Side-chain replacements in an antibody Fv directed at an actinomycete peptidase inhibitor

The target is a peptidase inhibitor from Actinomycetes, possibly one domain of a larger protein.

Target sequence: MRNKLRNLLAVAAVAAATGTTVLTGATGASAAAQADWAGCPDGNVCIYAEGRYSNIGAGDITNKYFRYGTYNLSNQVNEHWVLNNQNGPFEDAYVKLCTGYNGTGDCSKVLGPGYGEYLNLTPINSIVLYR

The site combines strand residues, including W81, L83 and G114 to Y118, with loop residues such as W37, Y53, I56 and D92. The binder is an antibody Fv, with residues numbered sequentially along each chain. Binder residues are marked heavy or light, and all others belong to the target.

Starting design: VH: QVQLVQSGAEVKKPGSSVKVSCKASGGSFSHSAISWVRQAPGQGLEWMGGILIVFGATNYAQKFQGRVTITADESTSTAYMELSSLRSEDTAVYYCARTGPGTFSHGFHYWGRGTLVTVSS VL: DIQMTQSPSTLSASVGDRVTITCRASEGIYDILAWYQQKPGKAPKLLIYKATSLQSGVPSRFSGSRSGTEFTLTISSLQPDDFATYYCQQNFKYPETFGGGTKVEIK

The two are predicted to dock like this:
């Protein structure tokens, strides 16, 4: 149903501002054409604002990442929801969370497509979107 | 302590639909994932689908795609599974199962007692 | 879909025996695997999560281990309460598939 293969239209990651980057992603003609999960657009990995535990939505997103690659984090301390809304079950895309910059250090925390977690991002200095 | 209370047994005709409820008490409902797992007589466990409640994010096994709908009502702490176009092979016990809050990949810590759905002609 | 191949399907054992049940994933799932115990007419009960973490309230005779895509549940000294069916499950990628089950029977 959800198609996450559209990396050609990626908007660069936004490191700071909630809701300042709006992605116009391609959606298929599927029955669930409106299903951006908690405002995280299809094909994206989203980080939500520190300490926002309940009733999260698009206004709580501080970072969106669309293209495969390595992204350094800044000012990401304490607990955040992280959602991997990349690709569906046929063309899986993952995100790993790394303690070092540039995808280095301990990268053992991995989220598969459609998974999320409430995570302490203080030790995390980069994320890697990959397949 | 978390408890999951499921709706009662149902007998259904082929071609109809069933909607099973799963009411959670205790713990943080909105920050958990709820999955539905069924078990046909004498068979193993089969994952049908689930919902990450805080995100409103649903995922279904391909076998049930198009026939199953999973929803959650946070105001009543109740999840629902609706299975349509029932066939005799849908006769099973249907379990709801719940993760701990915020740790959706850590298995199902809490289970309902199951709801027997019998589909007979 | 990730297939979880569980073996054996049935085993006979005596109280006090060391019991080992194996589950192999068809692809990498890291350590994101759970073990459950199920008795007839009852819901499954979580024993182990993240391959090796013992769920609260589960006796220490249960343990889990991982080598690559092969996962093992061990019961160090089988007790009468342990005669049941055991299932593994991966929680890494949807659908969150179960193994076929291992029935542990009294010898």

Every structure and binding outcome described here is a computational prediction, not a measurement. Each mutant is made from the current lead, initially the starting design, and compared with it.

Mutant 1. With heavy F55->L and heavy F104->V, one would expect much weaker binding than for the current lead. Heavy F55, in CDR-H2, lies against A38, Y48, I56, W81, L83 and G116 and shares a backbone hydrogen bond with A38. Heavy F104, in CDR-H3, also touches W81 and G116. Smaller side chains may leave this shared surface underfilled, but the mutant has no reliable pose and the two effects cannot be separated.

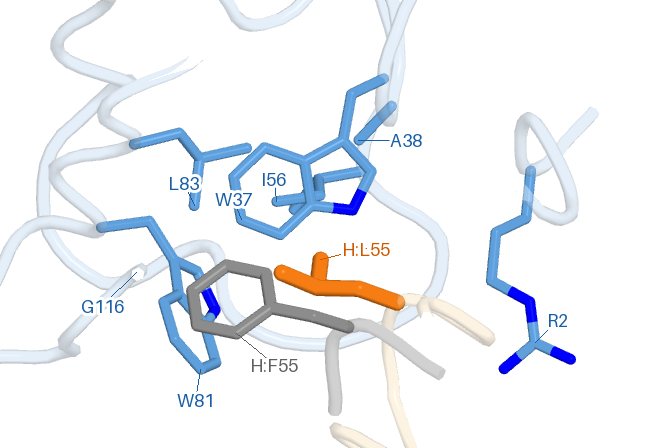
Heavy F55->L near target W37, A38, I56, W81 and L83, with the old side chain gray, the new one orange and target residues blue. The close-ups each come from a single predicted structure, whose polar contacts are dashed; a bond that most other predictions lack is treated as absent in the text.

Mutant 2. Modeling suggests that, upon heavy F55->M, the Fv loses much of its affinity. No dependable complex emerges. Methionine is hydrophobic but flexible, and probably cannot reproduce the broad, flat surface that phenylalanine offers Y48, W81 and their neighbors.

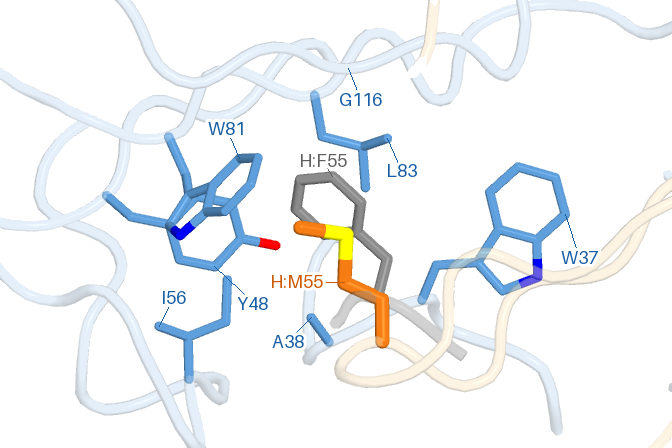
Heavy F55->M, laid onto the lead's pose, near target A38, Y48, I56, W81 and L83.

Mutant 3. Light E96->Y gives a binder predicted to bind far more weakly than the current lead. The CDR-L3 glutamate rests against Y115 and hydrogen-bonds to it. A bulky ring may be unable to preserve that arrangement, although the mutant's placement is too uncertain to tell.

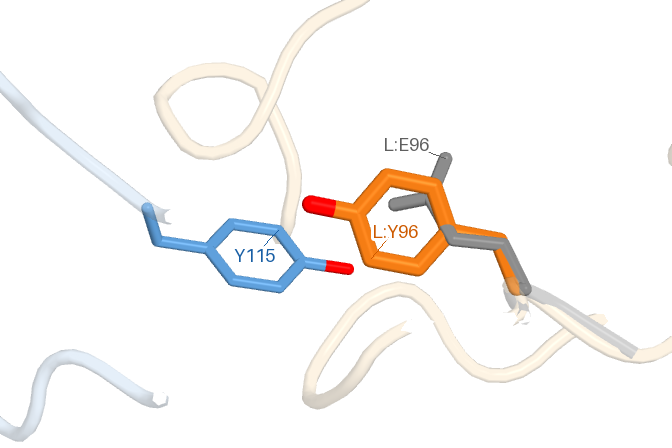
Light E96->Y, laid onto the lead's pose, beside target Y115.

Mutant 4. With light F92->Y in place, computed binding is much weaker. The original CDR-L3 ring contacts target Y94 and V110. Tyrosine adds only a hydroxyl, which could be crowded or poorly solvated there, but no trustworthy pose is available to confirm this.

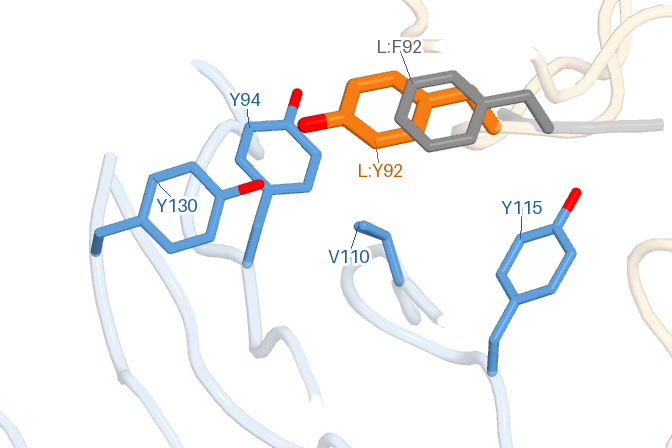
Light F92->Y near target Y94, V110, Y115 and Y130.

Mutant 5. One would expect the heavy F55->Y mutant to bind far less tightly than the current lead. It has no well-defined pose despite keeping the ring. The largely hydrophobic pocket around A38, Y48, I56 and L83 may have neither room nor a partner for a hydroxyl.

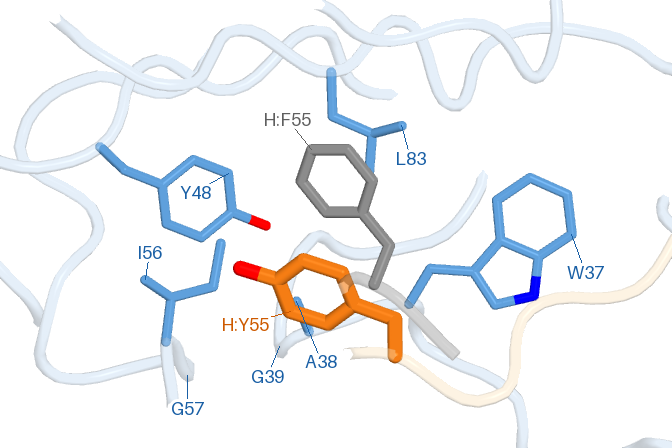
Heavy F55->Y, laid onto the lead's pose, near target W37, A38, Y48, I56 and L83.

Mutant 6. Upon heavy A57->E and heavy G102->Y, modeling suggests a large loss of affinity. Heavy A57, in CDR-H2, touches W37, while heavy G102, in CDR-H3, forms a backbone hydrogen bond with Y118. A charge beside tryptophan or a bulky ring at that close backbone approach could each be harmful. The mutant cannot be placed with confidence, and neither replacement is tested alone.

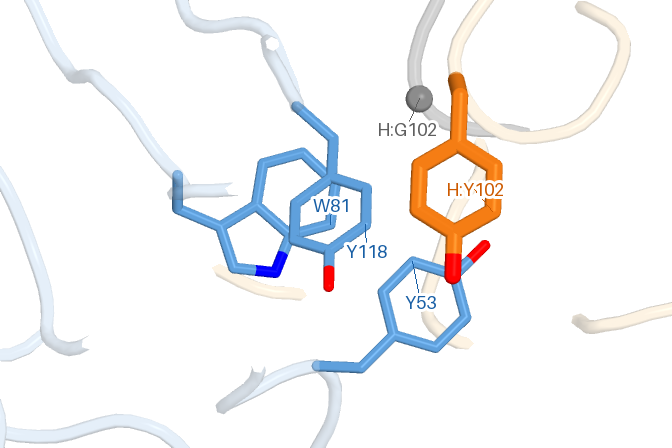
Heavy G102->Y, laid onto the lead's pose, near target Y53, W81 and Y118.

Mutant 7. The heavy F55->R binder is predicted to bind much more weakly than the current lead, with no credible pose. Arginine would bring a charge among the uncharged residues that surround the phenylalanine. Like methionine and tyrosine, it appears to be a poor match for a pocket suited to a plain aromatic ring.

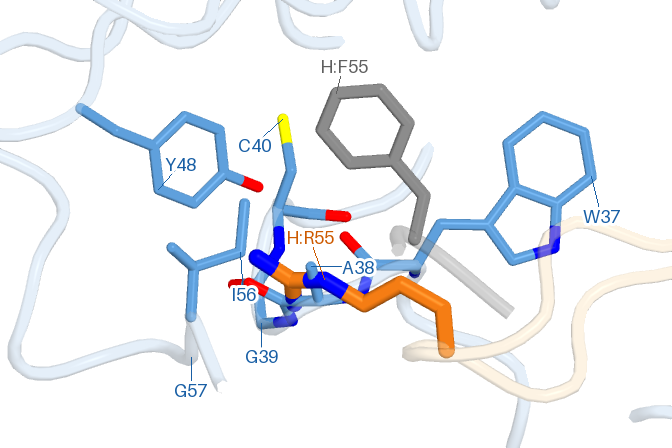
Heavy F55->R, laid onto the lead's pose, near target W37, A38, Y48 and I56.

Mutant 8. With heavy G102->Y and light Y94->G in place, modeled binding is far weaker. Light Y94, in CDR-L3, covers G114 and Y115, and glycine has no side chain to do so. The heavy-chain tyrosine may also disturb the backbone bond to Y118. The pose is unresolved, and either or both could be responsible.

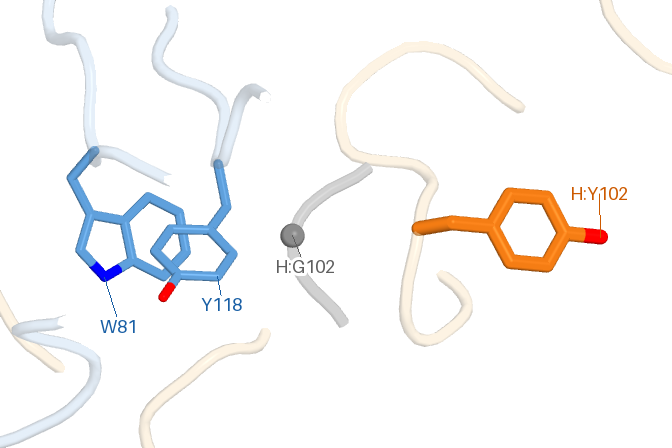
Heavy G102->Y, laid onto the lead's pose, near target W81 and Y118.

Mutant 9. With heavy A33->G and heavy G100->P, one would expect tighter binding than for the current lead. Neither position, in CDR-H1 and CDR-H3 respectively, touches the target consistently before or after, so direct contacts do not explain the gain. The pose shifts, perhaps because proline stiffens CDR-H3 or glycine makes room nearby. Both replacements are carried forward in the new lead.

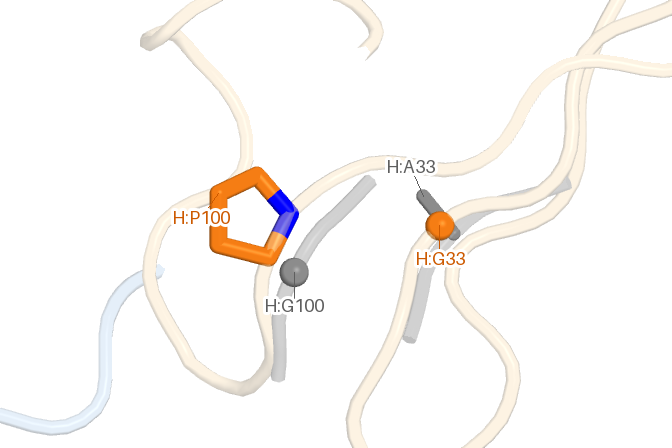
Heavy A33->G and heavy G100->P, with no target residue close enough to be drawn.

Mutant 10. Modeling suggests that heavy F104->I sharply reduces affinity. Isoleucine gives up the ring's contacts with W81 and G116 and meets Y115 instead, in an altered pose. New hydrogen bonds from heavy S105 to E117 do not compensate. A branched side chain seems a poor substitute for a flat ring against tryptophan and glycine.

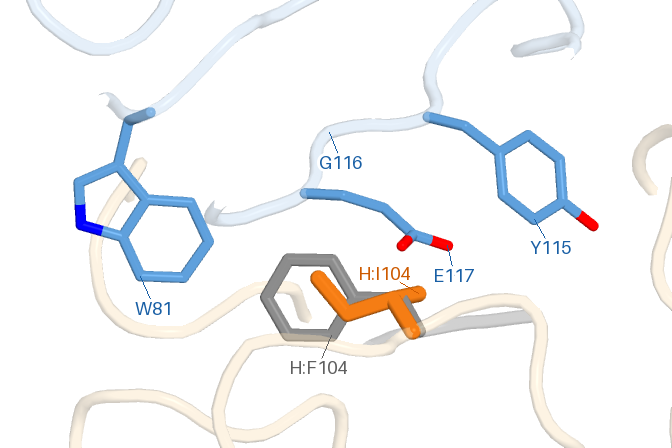
Heavy F104->I near target W81, Y115, G116 and E117.

Mutant 11. Combining heavy F55->M with heavy G102->Y yields a binder predicted to bind far more weakly than the current lead. No reliable pose shows what becomes of the pocket contacts or the bond to Y118. The methionine was already costly alone in mutant 2, so this result says little about the tyrosine.

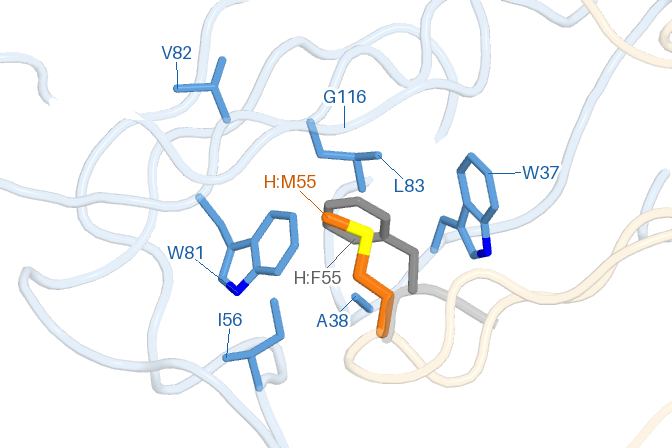
Heavy F55->M near target W37, A38, I56, W81 and L83.

Mutant 12. With heavy F104->N and light F92->K in place, computed binding is much weaker. Asparagine, like isoleucine, trades W81 and G116 for Y115. Lysine touches and hydrogen-bonds to target Y94 but loses the lead's contacts with V110 and G112. As the Fv moves, heavy F55 leaves G116, and hydrogen bonds from heavy H31 to the Y53 backbone and from heavy N59 to N87 disappear. Lost aromatic packing is a plausible cause, though its share at each position is unknown.

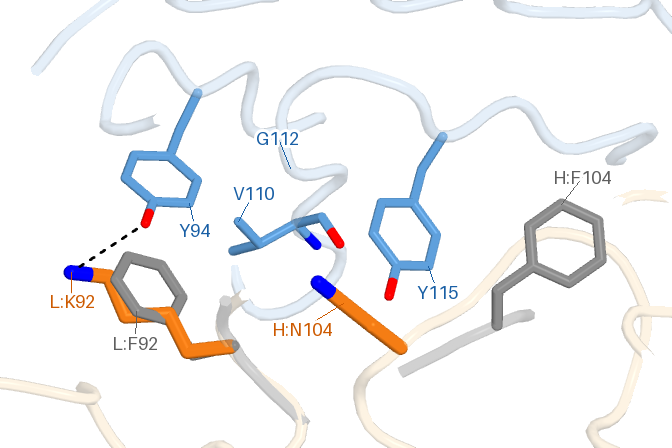
Heavy F104->N and light F92->K, with the lead laid onto the new pose, near target Y94, V110, G112 and Y115.

Mutant 13. One would expect the heavy A57->M mutant to bind more tightly than the current lead. Methionine keeps the W37 contact and reaches L83 and G114, apparently filling hydrophobic space that alanine leaves open. In the adjusted pose, light K93 meets P113 and light Y94 hydrogen-bonds to the G114 backbone. The gain comes despite the loss of hydrogen bonds from heavy F55 to A38 and from heavy N59 to N87. This mutant becomes the current lead.

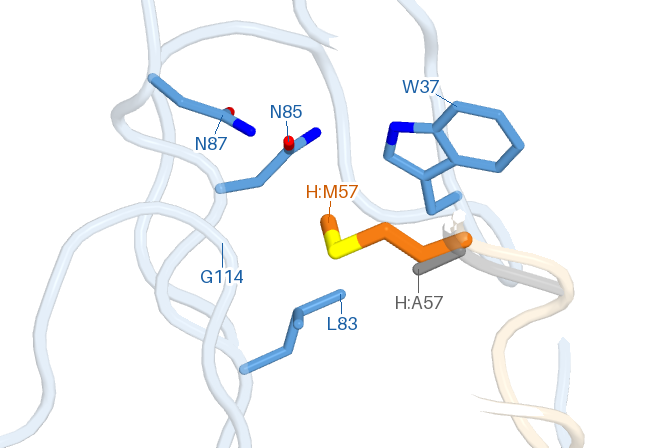
Heavy A57->M near target W37, L83, N85, N87 and G114.

Mutant 14. Modeling suggests that, upon light Y94->L, the Fv retains about the same affinity. Leucine loses the hydrogen bond to G114 but still covers G114 and Y115, and it adds P89. The pose changes: heavy L52 gains contact with Y115, heavy F55 loses G116, light K93 loses its packing against D92 and P113, and light E27 approaches the like-charged D92. These changes appear to balance, and the replacement is not retained.

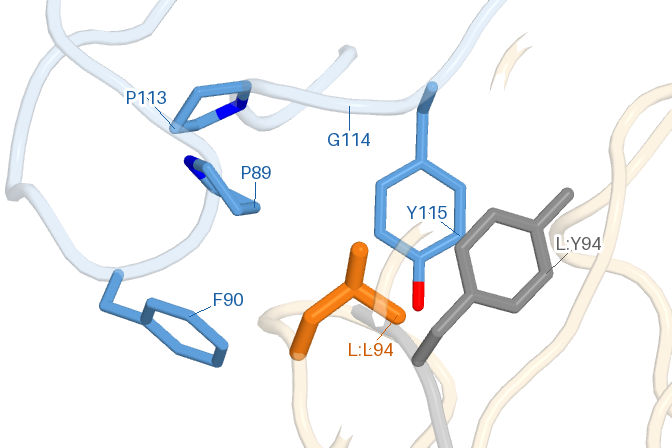
Light Y94->L near target P89, F90, P113, G114 and Y115.

The best design overall is mutant 13, carrying heavy A33->G, heavy G100->P and heavy A57->M. Its interface is modeled with confidence, and it is predicted to bind far more strongly than the starting design.

Final design: VH: QVQLVQSGAEVKKPGSSVKVSCKASGGSFSHSGISWVRQAPGQGLEWMGGILIVFGMTNYAQKFQGRVTITADESTSTAYMELSSLRSEDTAVYYCARTPPGTFSHGFHYWGRGTLVTVSS VL: DIQMTQSPSTLSASVGDRVTITCRASEGIYDILAWYQQKPGKAPKLLIYKATSLQSGVPSRFSGSRSGTEFTLTISSLQPDDFATYYCQQNFKYPETFGGGTKVEIK

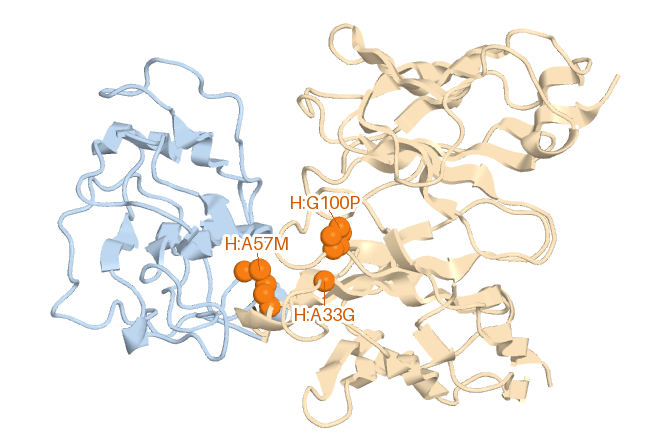
The final complex, with the target pale blue, the binder pale orange and side chains that differ from the start as orange spheres.

The predictions favor phenylalanine at heavy 55 and heavy 104, both against W81 and G116, and at light 92, against target Y94 and V110. They also favor a long hydrophobic side chain at heavy 57, spanning W37, L83 and G114, and the pairing of heavy G33 with heavy P100. Light E96 is best kept for its hydrogen bond to Y115, while light 94 accepts either tyrosine or leucine. Glycine is the cautious choice at heavy 102, although tyrosine there is only tested alongside other replacements. The modeled interface also relies on contacts left untested, including heavy H31 with Y53 and S54, light Y30 with Y130, and the salt bridge from light K93 to D92. The changes to avoid are flexible or charged side chains at heavy 55, an added hydroxyl at heavy 55 or light 92, loss of the ring at heavy 104, and tyrosine at light 96.